User: The target is the zinc ribbon domain-containing protein from Pseudomonadota.

Target sequence: MGSFVSFQCKFCRYEESSIGVGHGKTTSPFLALYRCQHCNTFGSTWIYENKIPRCSSCYDDALTLLPDDVRKVNCPKCGEPGVITPKEGSWE

Starting minibinder: GSWLRRIRRAARSDRAADRLFDEVYRELKRGGEADLERVVRQFARAARRVDDDDAIEVALLLTLMHRSSSGPQAVEFMRKDFRQAVRLIAQ

Folding the sequences together gives this model.
């Protein structure tokens, strides 16, 4: 089952209220959590064979893929410490 | 076609995208696999100018809308993803 995470910076106004991550019914395709180095956002993107992962907001491919269970991170907008929070719900 | 025009209108604002999302999501949630296949073909025709990976991702989103629960986190994620998809097709 796939899951959801969120991020809310305590120092600036940046937030992402719902990001789908992980594996649904199948091991591929799956949603990988990322930090976009171009637009400085967290998000997720589908991963499957021969696909170049791209930012779902700006389409740039300069992504840092993150483990879907990561928690302690820096805010991508302001750089201050923050936390990726697991949320209730699942997806298939 | 007329689907491309609908998608271009939806890409004009988040409110317009959300209206189209609600229509499509209602149709997919109430329908079976044939309804999913029909909607996927409609979007594929509108997306013929985007590359194959982008078209696959639109199909993955529509499949998720058809099969996922109606919990608020899932709906919020799919709505955000749908806004991006219509913008991609409309460009």
């Amino acid at each position: 089952m796939g899951s959801f995470v969120s991020f809310q910076c305590k120092f600036c106004r940046y937030e992402e209220s719902s990001i789908g991550v992980g594996h649904g019914k199948t091991t591929s395709p799956f949603l990988a959590l990322y930090r976009c180095q171009h637009c400085n956002t967290f998000g997720s993107t589908w991963i499957y064979e021969n696909k170049i992962p791209r930012c779902s907001s700006c389409y740039d491919d300069a992504l840092t893929l993150l483990p879907d269970d990561v928690r302690k991170v820096n805010c991508p907008k302001c750089g201050e410490p923050g936390v990726i929070t697991p949320k209730e719900g699942s997806w298939e | 076609g007329s689907w491309l025009r609908r998608i271009r209108r939806a890409a004009r604002s988040d409110r317009a995208a959300d209206r189209l999302f609600d229509e499509v999501y209602r149709e997919l949630k109430r329908g079976g696999e044939a309804d999913l296949e029909r909607v996927v073909r409609q979007f594929a025709r509108a997306a013929r100018r985007v590359d194959d990976d982008d078209a696959i991702e639109v199909a993955l989103l529509l499949t998720l809308m058809h099969r996922s629960s109606s919990g608020p986190q899932a709906v919020e994620f799919m709505r955000k993803d749908f806004r991006q998809a219509v913008r991609l097709i409309a460009q």

All structures and binding effects here are computed, and would need experiments to confirm them.

Is binding to the target preserved in the binder's Leu60Ala variant?

Expert: No, predicted binding is greatly reduced. Leu60, on the binder's fourth helix, rests against target Pro29 and Trp46. With alanine the binder cannot be placed reliably, which suggests that a methyl group is too short to cover those nonpolar rings. The starting design remains the template for further edits.

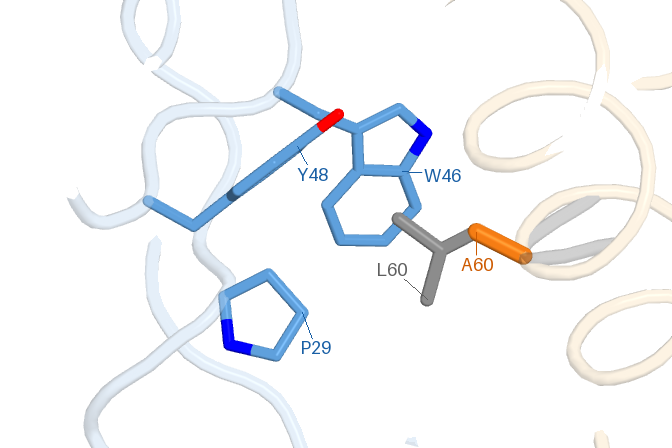
Leu60Ala overlaid on the earlier pose near target Pro29, Trp46 and Tyr48, with the old side chain gray, the new one orange and target residues blue. Each close-up shows one of several predicted models, with close polar atoms joined by dashes; the text counts only contacts that most of the models share.

User: Is the Phe77Met variant a weaker or stronger partner for the target?

Expert: Much weaker, the predictions say. From the binder's fifth helix, Phe77 spans target Phe4, Ser18, Ile19, Gly20 and Leu31. Methionine keeps only target Phe4, probably because a flexible chain cannot cover this patch as a flat ring does. Binder Lys80 also loses its hydrogen bond to the target's Ser18 backbone, and binder Gln84 leaves target Ser56. The template stays.

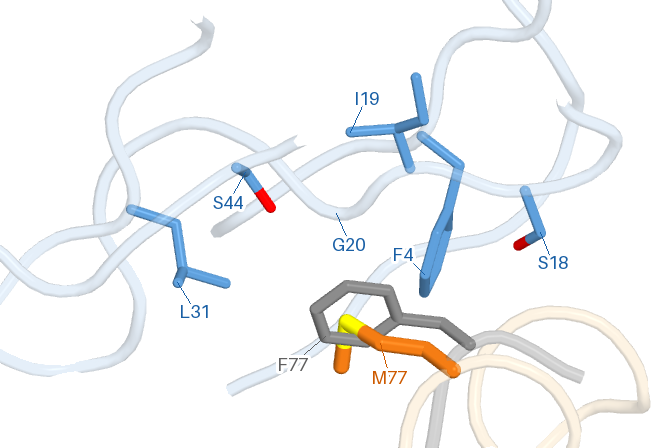
Phe77Met among target Phe4, Ser18, Ile19, Gly20 and Leu31.

User: In short, what is the expected effect of Glu76Gln with Phe77His?

Expert: They are expected to diminish binding sharply. In the template, binder Glu76 hydrogen-bonds to target Ser17 and lies against target Ser18. This design has no dependable pose to compare with that. Histidine may be too small and polar for phenylalanine's patch, though the two edits cannot be separated here. Neither is kept.

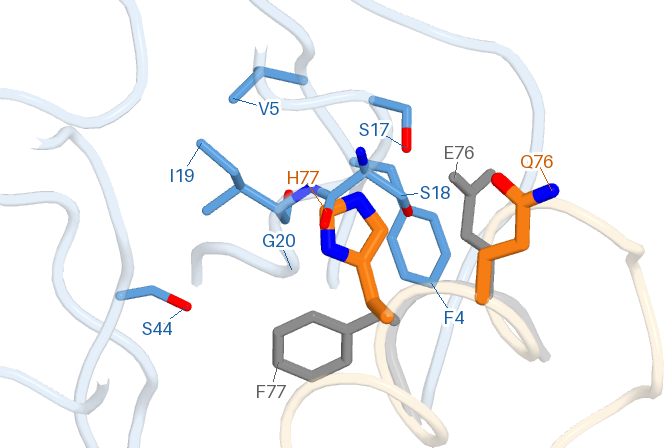
Phe77His and Glu76Gln overlaid on the earlier pose, near target Phe4, Ser17, Ser18 and Ile19.

User: If we introduce Gln84Phe, should we expect the binder to improve?

Expert: Yes, a large improvement is expected. Gln84, on the binder's fifth helix, meets only target Ser56, whereas phenylalanine also reaches target Ser57 and Tyr59. Binder Glu57 settles against target Lys51 too. The ring plausibly buries more of the target's loop and gives its tyrosine an aromatic neighbor. This design becomes the template.

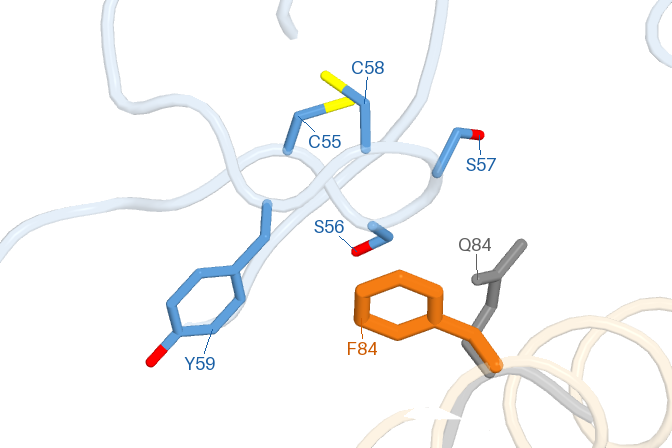
Gln84Phe beside the target loop from Cys55 to Tyr59.

User: Is binding preserved with Ile56Met and Glu57Arg together?

Expert: No, it is predicted to drop. On the binder's fourth helix, Met56 keeps isoleucine's contact with target Tyr48. Arg57 trades glutamate's contact with target Trp46 and salt bridge to target Lys51 for a hydrogen bond to target Ser56. Binder Asp53 takes over that salt bridge but loses a hydrogen bond to target Tyr48. A positive charge near the lysine is a plausible cause, although neither edit is tested alone. The template is unchanged.

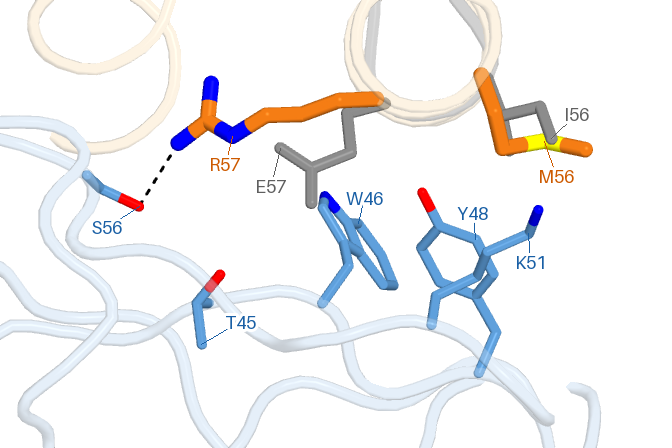
Glu57Arg and Ile56Met with target Trp46, Tyr48, Lys51 and Ser56.

User: Do Asp54Leu and Gln73Asn make a weaker or stronger partner?

Expert: Stronger, by prediction. Binder Leu54 gives up aspartate's hydrogen bond to target Tyr59 and only grazes it, but binder Asp51 now bonds to that tyrosine, and binder Phe84 reaches target Cys58. On the fifth helix, Asn73 stays against target Phe4 and Lys87, swapping a side-chain hydrogen bond with target Ser18 for one to the target's Glu88 backbone. Either edit could be responsible, and both enter the template.

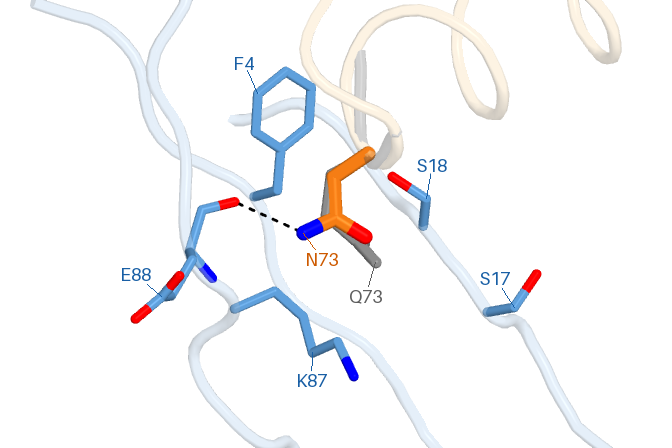
Gln73Asn with target Phe4, Ser18, Lys87 and Glu88.

User: Briefly, what is the expected effect of Phe77Leu on binding?

Expert: It is expected to diminish binding greatly. Leucine loses the ring's broad contact and merely brushes target Leu31 and Ser44. The binder shifts, losing hydrogen bonds to target Tyr48 and Ser18, while its Glu57 parts from target Trp46. Being hydrophobic is apparently not enough here, so the template keeps phenylalanine.

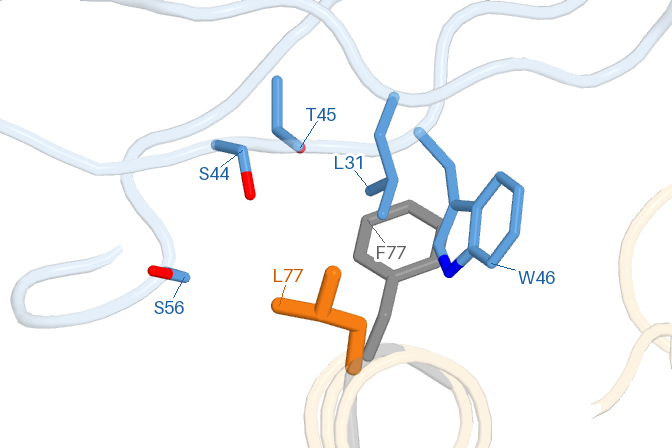
Phe77Leu with the old binder overlaid on the new pose, near target Leu31, Ser44 and Trp46.

User: Should we expect an improvement from Glu57Asp?

Expert: Yes, improvement is expected. The shorter acid keeps the salt bridge to target Lys51 while letting go of target Trp46. A helical turn away, binder Asp53 exchanges a hydrogen bond to target Tyr48 for one to the target's Ile52 backbone, and gains a salt bridge to target Arg54. The shorter reach may let both acids fit this positively charged loop better. This design is the new template.

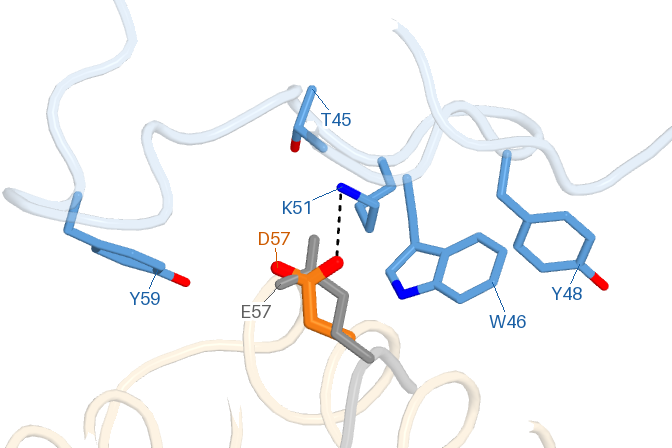
Glu57Asp with target Trp46, Tyr48, Lys51 and Tyr59.

User: Is binding preserved in the Asp81Gln variant?

Expert: Yes, essentially preserved in the prediction. Asp81, on the binder's fifth helix, hardly reaches target Ser56, and the longer glutamine hydrogen-bonds to it. Meanwhile, bonds around target Ser18 rearrange and binder Asn73 loses target Lys87. A new hydrogen bond may gain little when it replaces one to water. The edit is not carried forward.

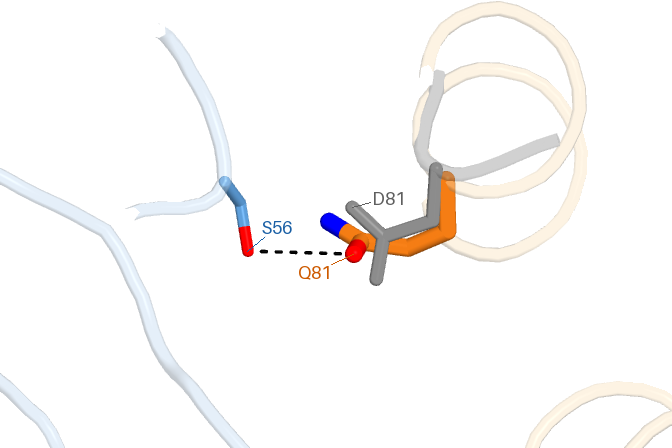
Asp81Gln beside target Ser56.

User: Is the Phe77Gln variant a weaker or stronger partner?

Expert: Weaker, as modelled. Glutamine only skims target Ser18, Ile19 and Gly20, and loses the ring's contacts with target Phe4 and Leu31. Elsewhere, binder Leu60 loses target Tyr48 and binder Ser69 loses target Trp91. A polar amide seems a poor cover for this largely nonpolar patch. The template stays.

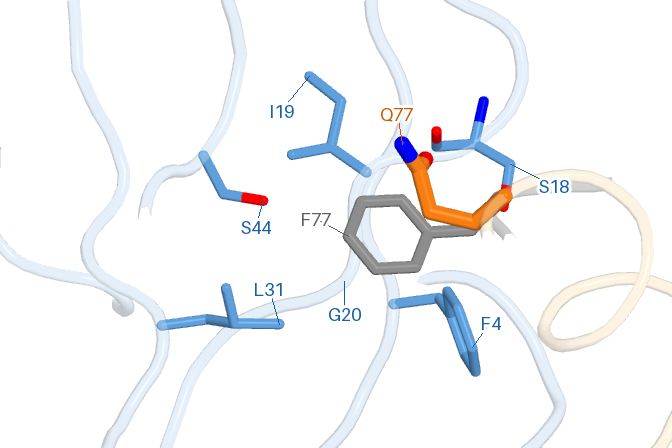
Phe77Gln among target Phe4, Ser18, Ile19, Gly20 and Leu31.

User: I need a short answer: what should Asp81Asn do to binding?

Expert: It is expected to have no real effect. Asparagine, like aspartate, sits just within reach of target Ser56, so the charge seems unimportant. Further off, binder Asp53 loses its salt bridge to target Arg54 while binder Asp57 gains target Trp46 and Tyr48, changes that may offset each other. The template keeps Asp81.

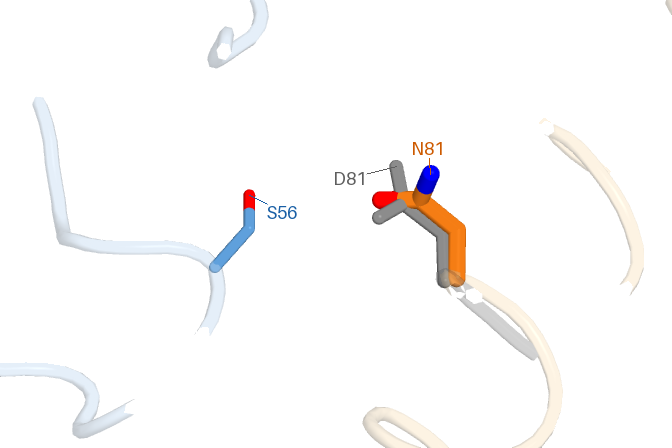
Asp81Asn beside target Ser56.

User: If we introduce Ser69Leu, should the binder improve?

Expert: No, expect no meaningful change. Ser69, in a binder loop, lies against target Trp91. Leucine gives that up for glancing contact with target Ser90 and Glu92, so its extra nonpolar bulk seems to find nowhere to bury itself. The template keeps serine.

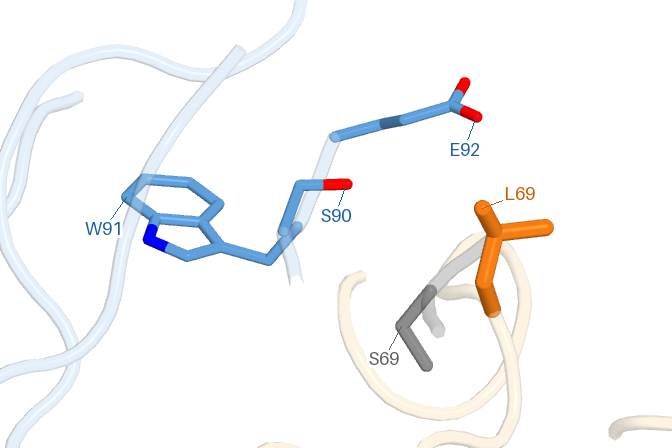
Ser69Leu with target Ser90, Trp91 and Glu92.

User: Does the Asn73Glu variant preserve binding?

Expert: Yes, predicted binding is about the same. Glutamate still meets target Phe4 and Lys87 and keeps the backbone hydrogen bond to target Ser18. Its side chain bonds to that serine instead of the target's Glu88 backbone, and binder Ser69 loses target Trp91. The position seems to accept different polar partners. Asn73 stays in the template.

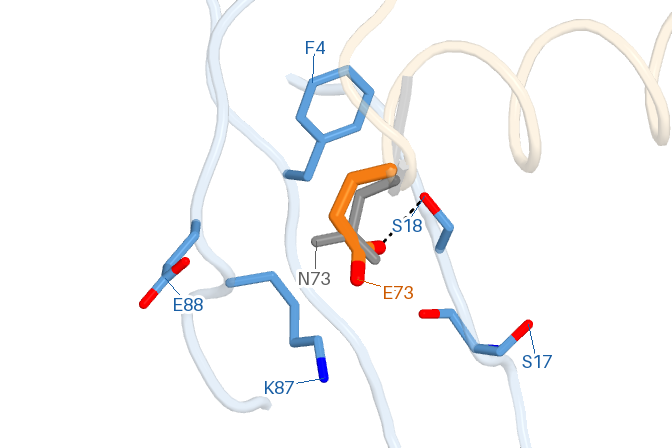
Asn73Glu with target Phe4, Ser18, Lys87 and Glu88.

User: Is a design with Asp53Trp and Leu60Phe weaker or stronger?

Expert: Apparently neither, going by the predictions. Binder Trp53 stays against target Lys51 and Ile52, but lacks aspartate's backbone-directed hydrogen bond and its salt bridge to target Arg54. Binder Phe60 covers target Pro29, Trp46 and Tyr48 as leucine does, while binder Ile56 loses that tyrosine. Larger rings might compensate for the lost polar bonds, but their separate effects are unknown. Neither edit is kept.

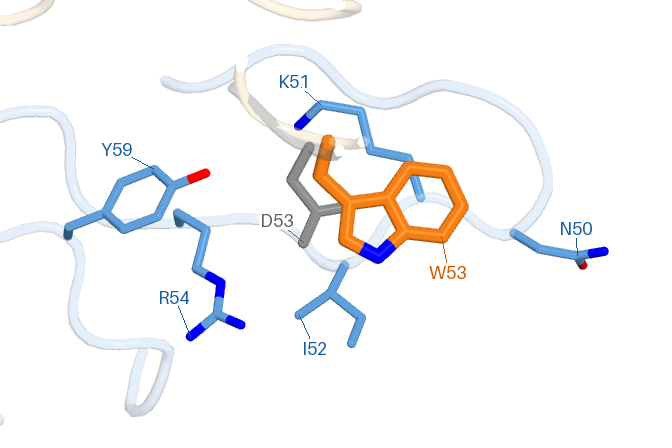
Asp53Trp with target Lys51, Ile52 and Arg54.

User: What is the expected effect of Glu76Asn with Asp81Leu?

Expert: No appreciable effect is expected. Binder Asn76 loses glutamate's hydrogen bond to target Ser17 and scarcely meets target Ser18. Binder Leu81 is as marginal to target Ser56 as aspartate is. Both positions look peripheral, and the template is unchanged.

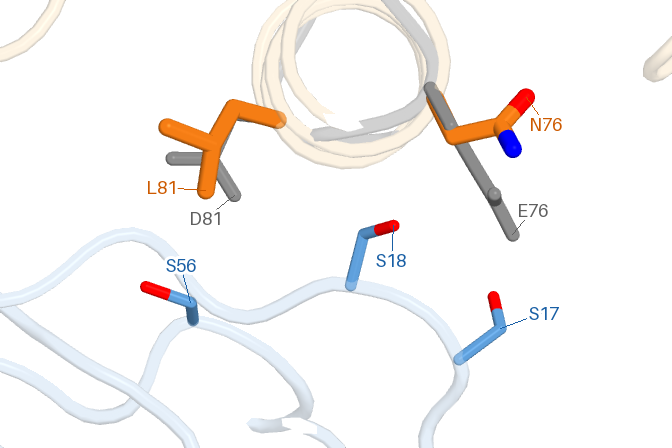
Glu76Asn and Asp81Leu with target Ser17, Ser18 and Ser56.

User: If we introduce Phe77Leu now that the template carries Asp57, should we expect improvement?

Expert: No, expect a decline, though not as steep as on the earlier template. Of the ring's partners, leucine retains only target Phe4, and binder Ala74 loses its own contact with that residue. Again the smaller side chain seems unable to span the patch. The template keeps Phe77.

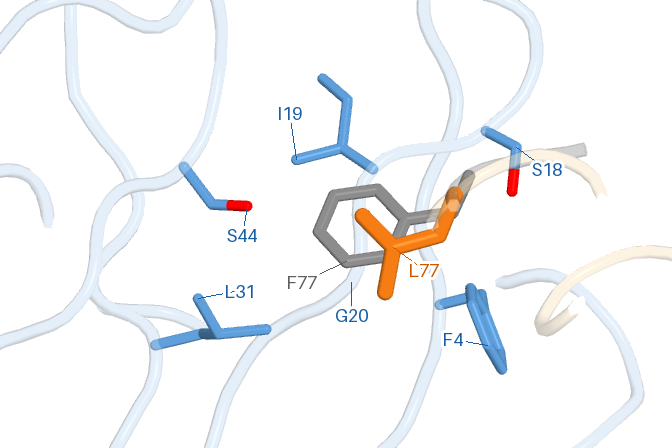
Phe77Leu among target Phe4, Ser18, Ile19, Gly20 and Leu31.

User: Is binding preserved with Ser68Tyr and Asn73Ser?

Expert: Yes, it is predicted to hold about level. In the binder's loop, Tyr68 keeps serine's backbone pairing with target Glu92 and adds contact with target Met1. Binder Ser73 keeps target Phe4 and Ser18 and engages target Glu88 more fully, while target Lys87 passes to binder Glu76 in a salt bridge. The contacts do not explain why these additions bring no gain. The template stays.

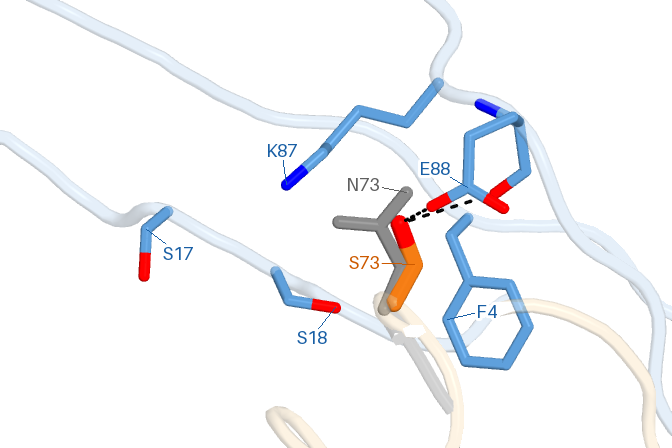
Asn73Ser with target Phe4, Ser18, Lys87 and Glu88.

User: Is the Arg67Ala variant a weaker or stronger partner?

Expert: Neither, as computed. Arg67, in the binder's loop, lies along target Lys25 and Glu92. Alanine makes no lasting contact, and binder Leu60 loses target Tyr48. With both a positive and a negative neighbor, the arginine may contribute little overall. The edit is not adopted.

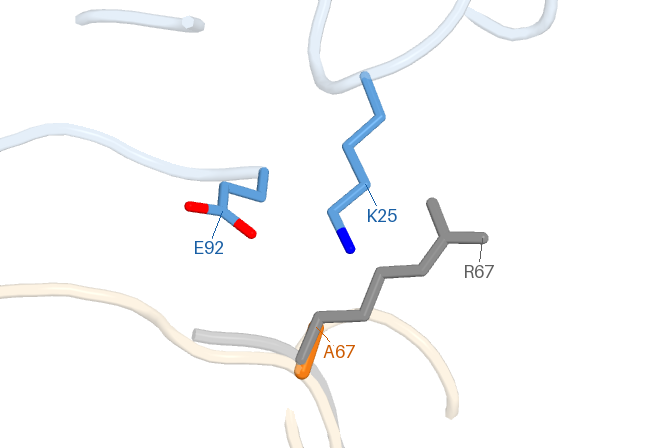
Arg67Ala with target Lys25 and Glu92.

User: In brief, what should Arg67Ser with Glu76Arg do to binding?

Expert: They are expected to leave it much the same. Binder Ser67 loses target Lys25 and only brushes target Glu92, to which binder Ser68 gains a hydrogen bond. Binder Arg76 stays against target Ser18 but drops the bond to target Ser17. Tolerance of this charge reversal again suggests a peripheral position. The template is unchanged.

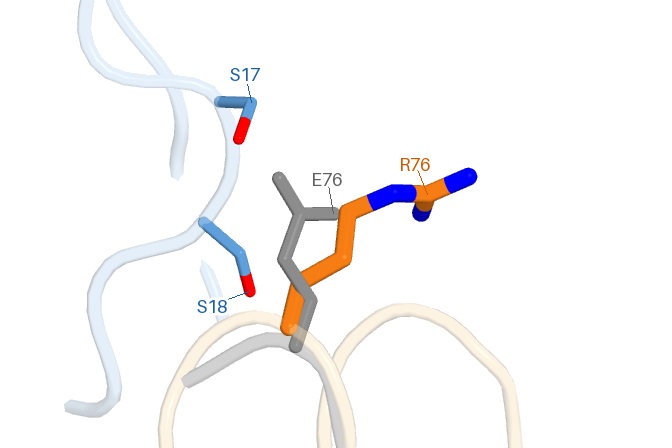
Glu76Arg with target Ser17 and Ser18.

User: Which design ranks best overall?

Expert: The template carrying Asp54Leu, Glu57Asp, Gln73Asn and Gln84Phe. It is predicted to bind far better than the start, with a confidently modelled interface.

Its sequence: GSWLRRIRRAARSDRAADRLFDEVYRELKRGGEADLERVVRQFARAARRVDDDLAIDVALLLTLMHRSSSGPNAVEFMRKDFRFAVRLIAQ

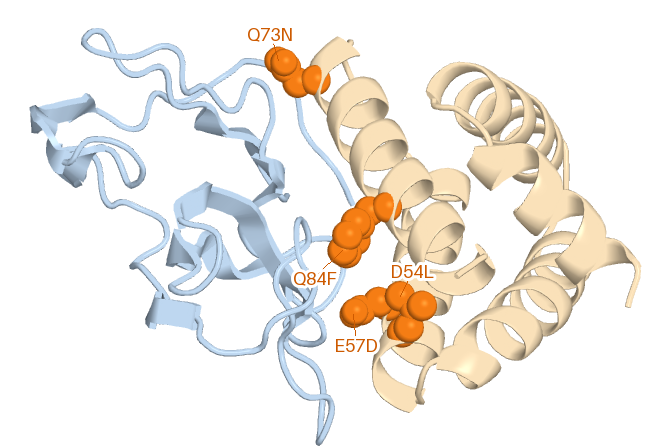
The whole final complex, with the target pale blue, the binder pale orange and side chains that differ from the start as orange spheres.

User: What does this target want from a binder?

Expert: The predictions favor large nonpolar anchors on the fourth and fifth helices. Binder Phe77 covers the patch around target Phe4, Ile19 and Leu31, and every design replacing it fares worse. Binder Phe84 covers the target loop from Ser56 to Tyr59 and does far better than glutamine. Binder position 60 needs bulk against target Pro29 and Trp46: leucine serves, and phenylalanine is tolerated in a paired edit.

Around those anchors, they favor an acid at binder position 57 facing target Lys51, with aspartate ahead of glutamate. Binder Leu54 and Asn73 are favored as a pair, though position 73 accepts other polar residues that keep the backbone bond to target Ser18. Binder positions 67 to 69, 76 and 81 appear permissive, and extra contacts there bring no predicted gain.

The predictions argue against shrinking binder Leu60 to alanine, against smaller, more flexible or more polar replacements for binder Phe77, and, less certainly, against a positive charge at binder position 57.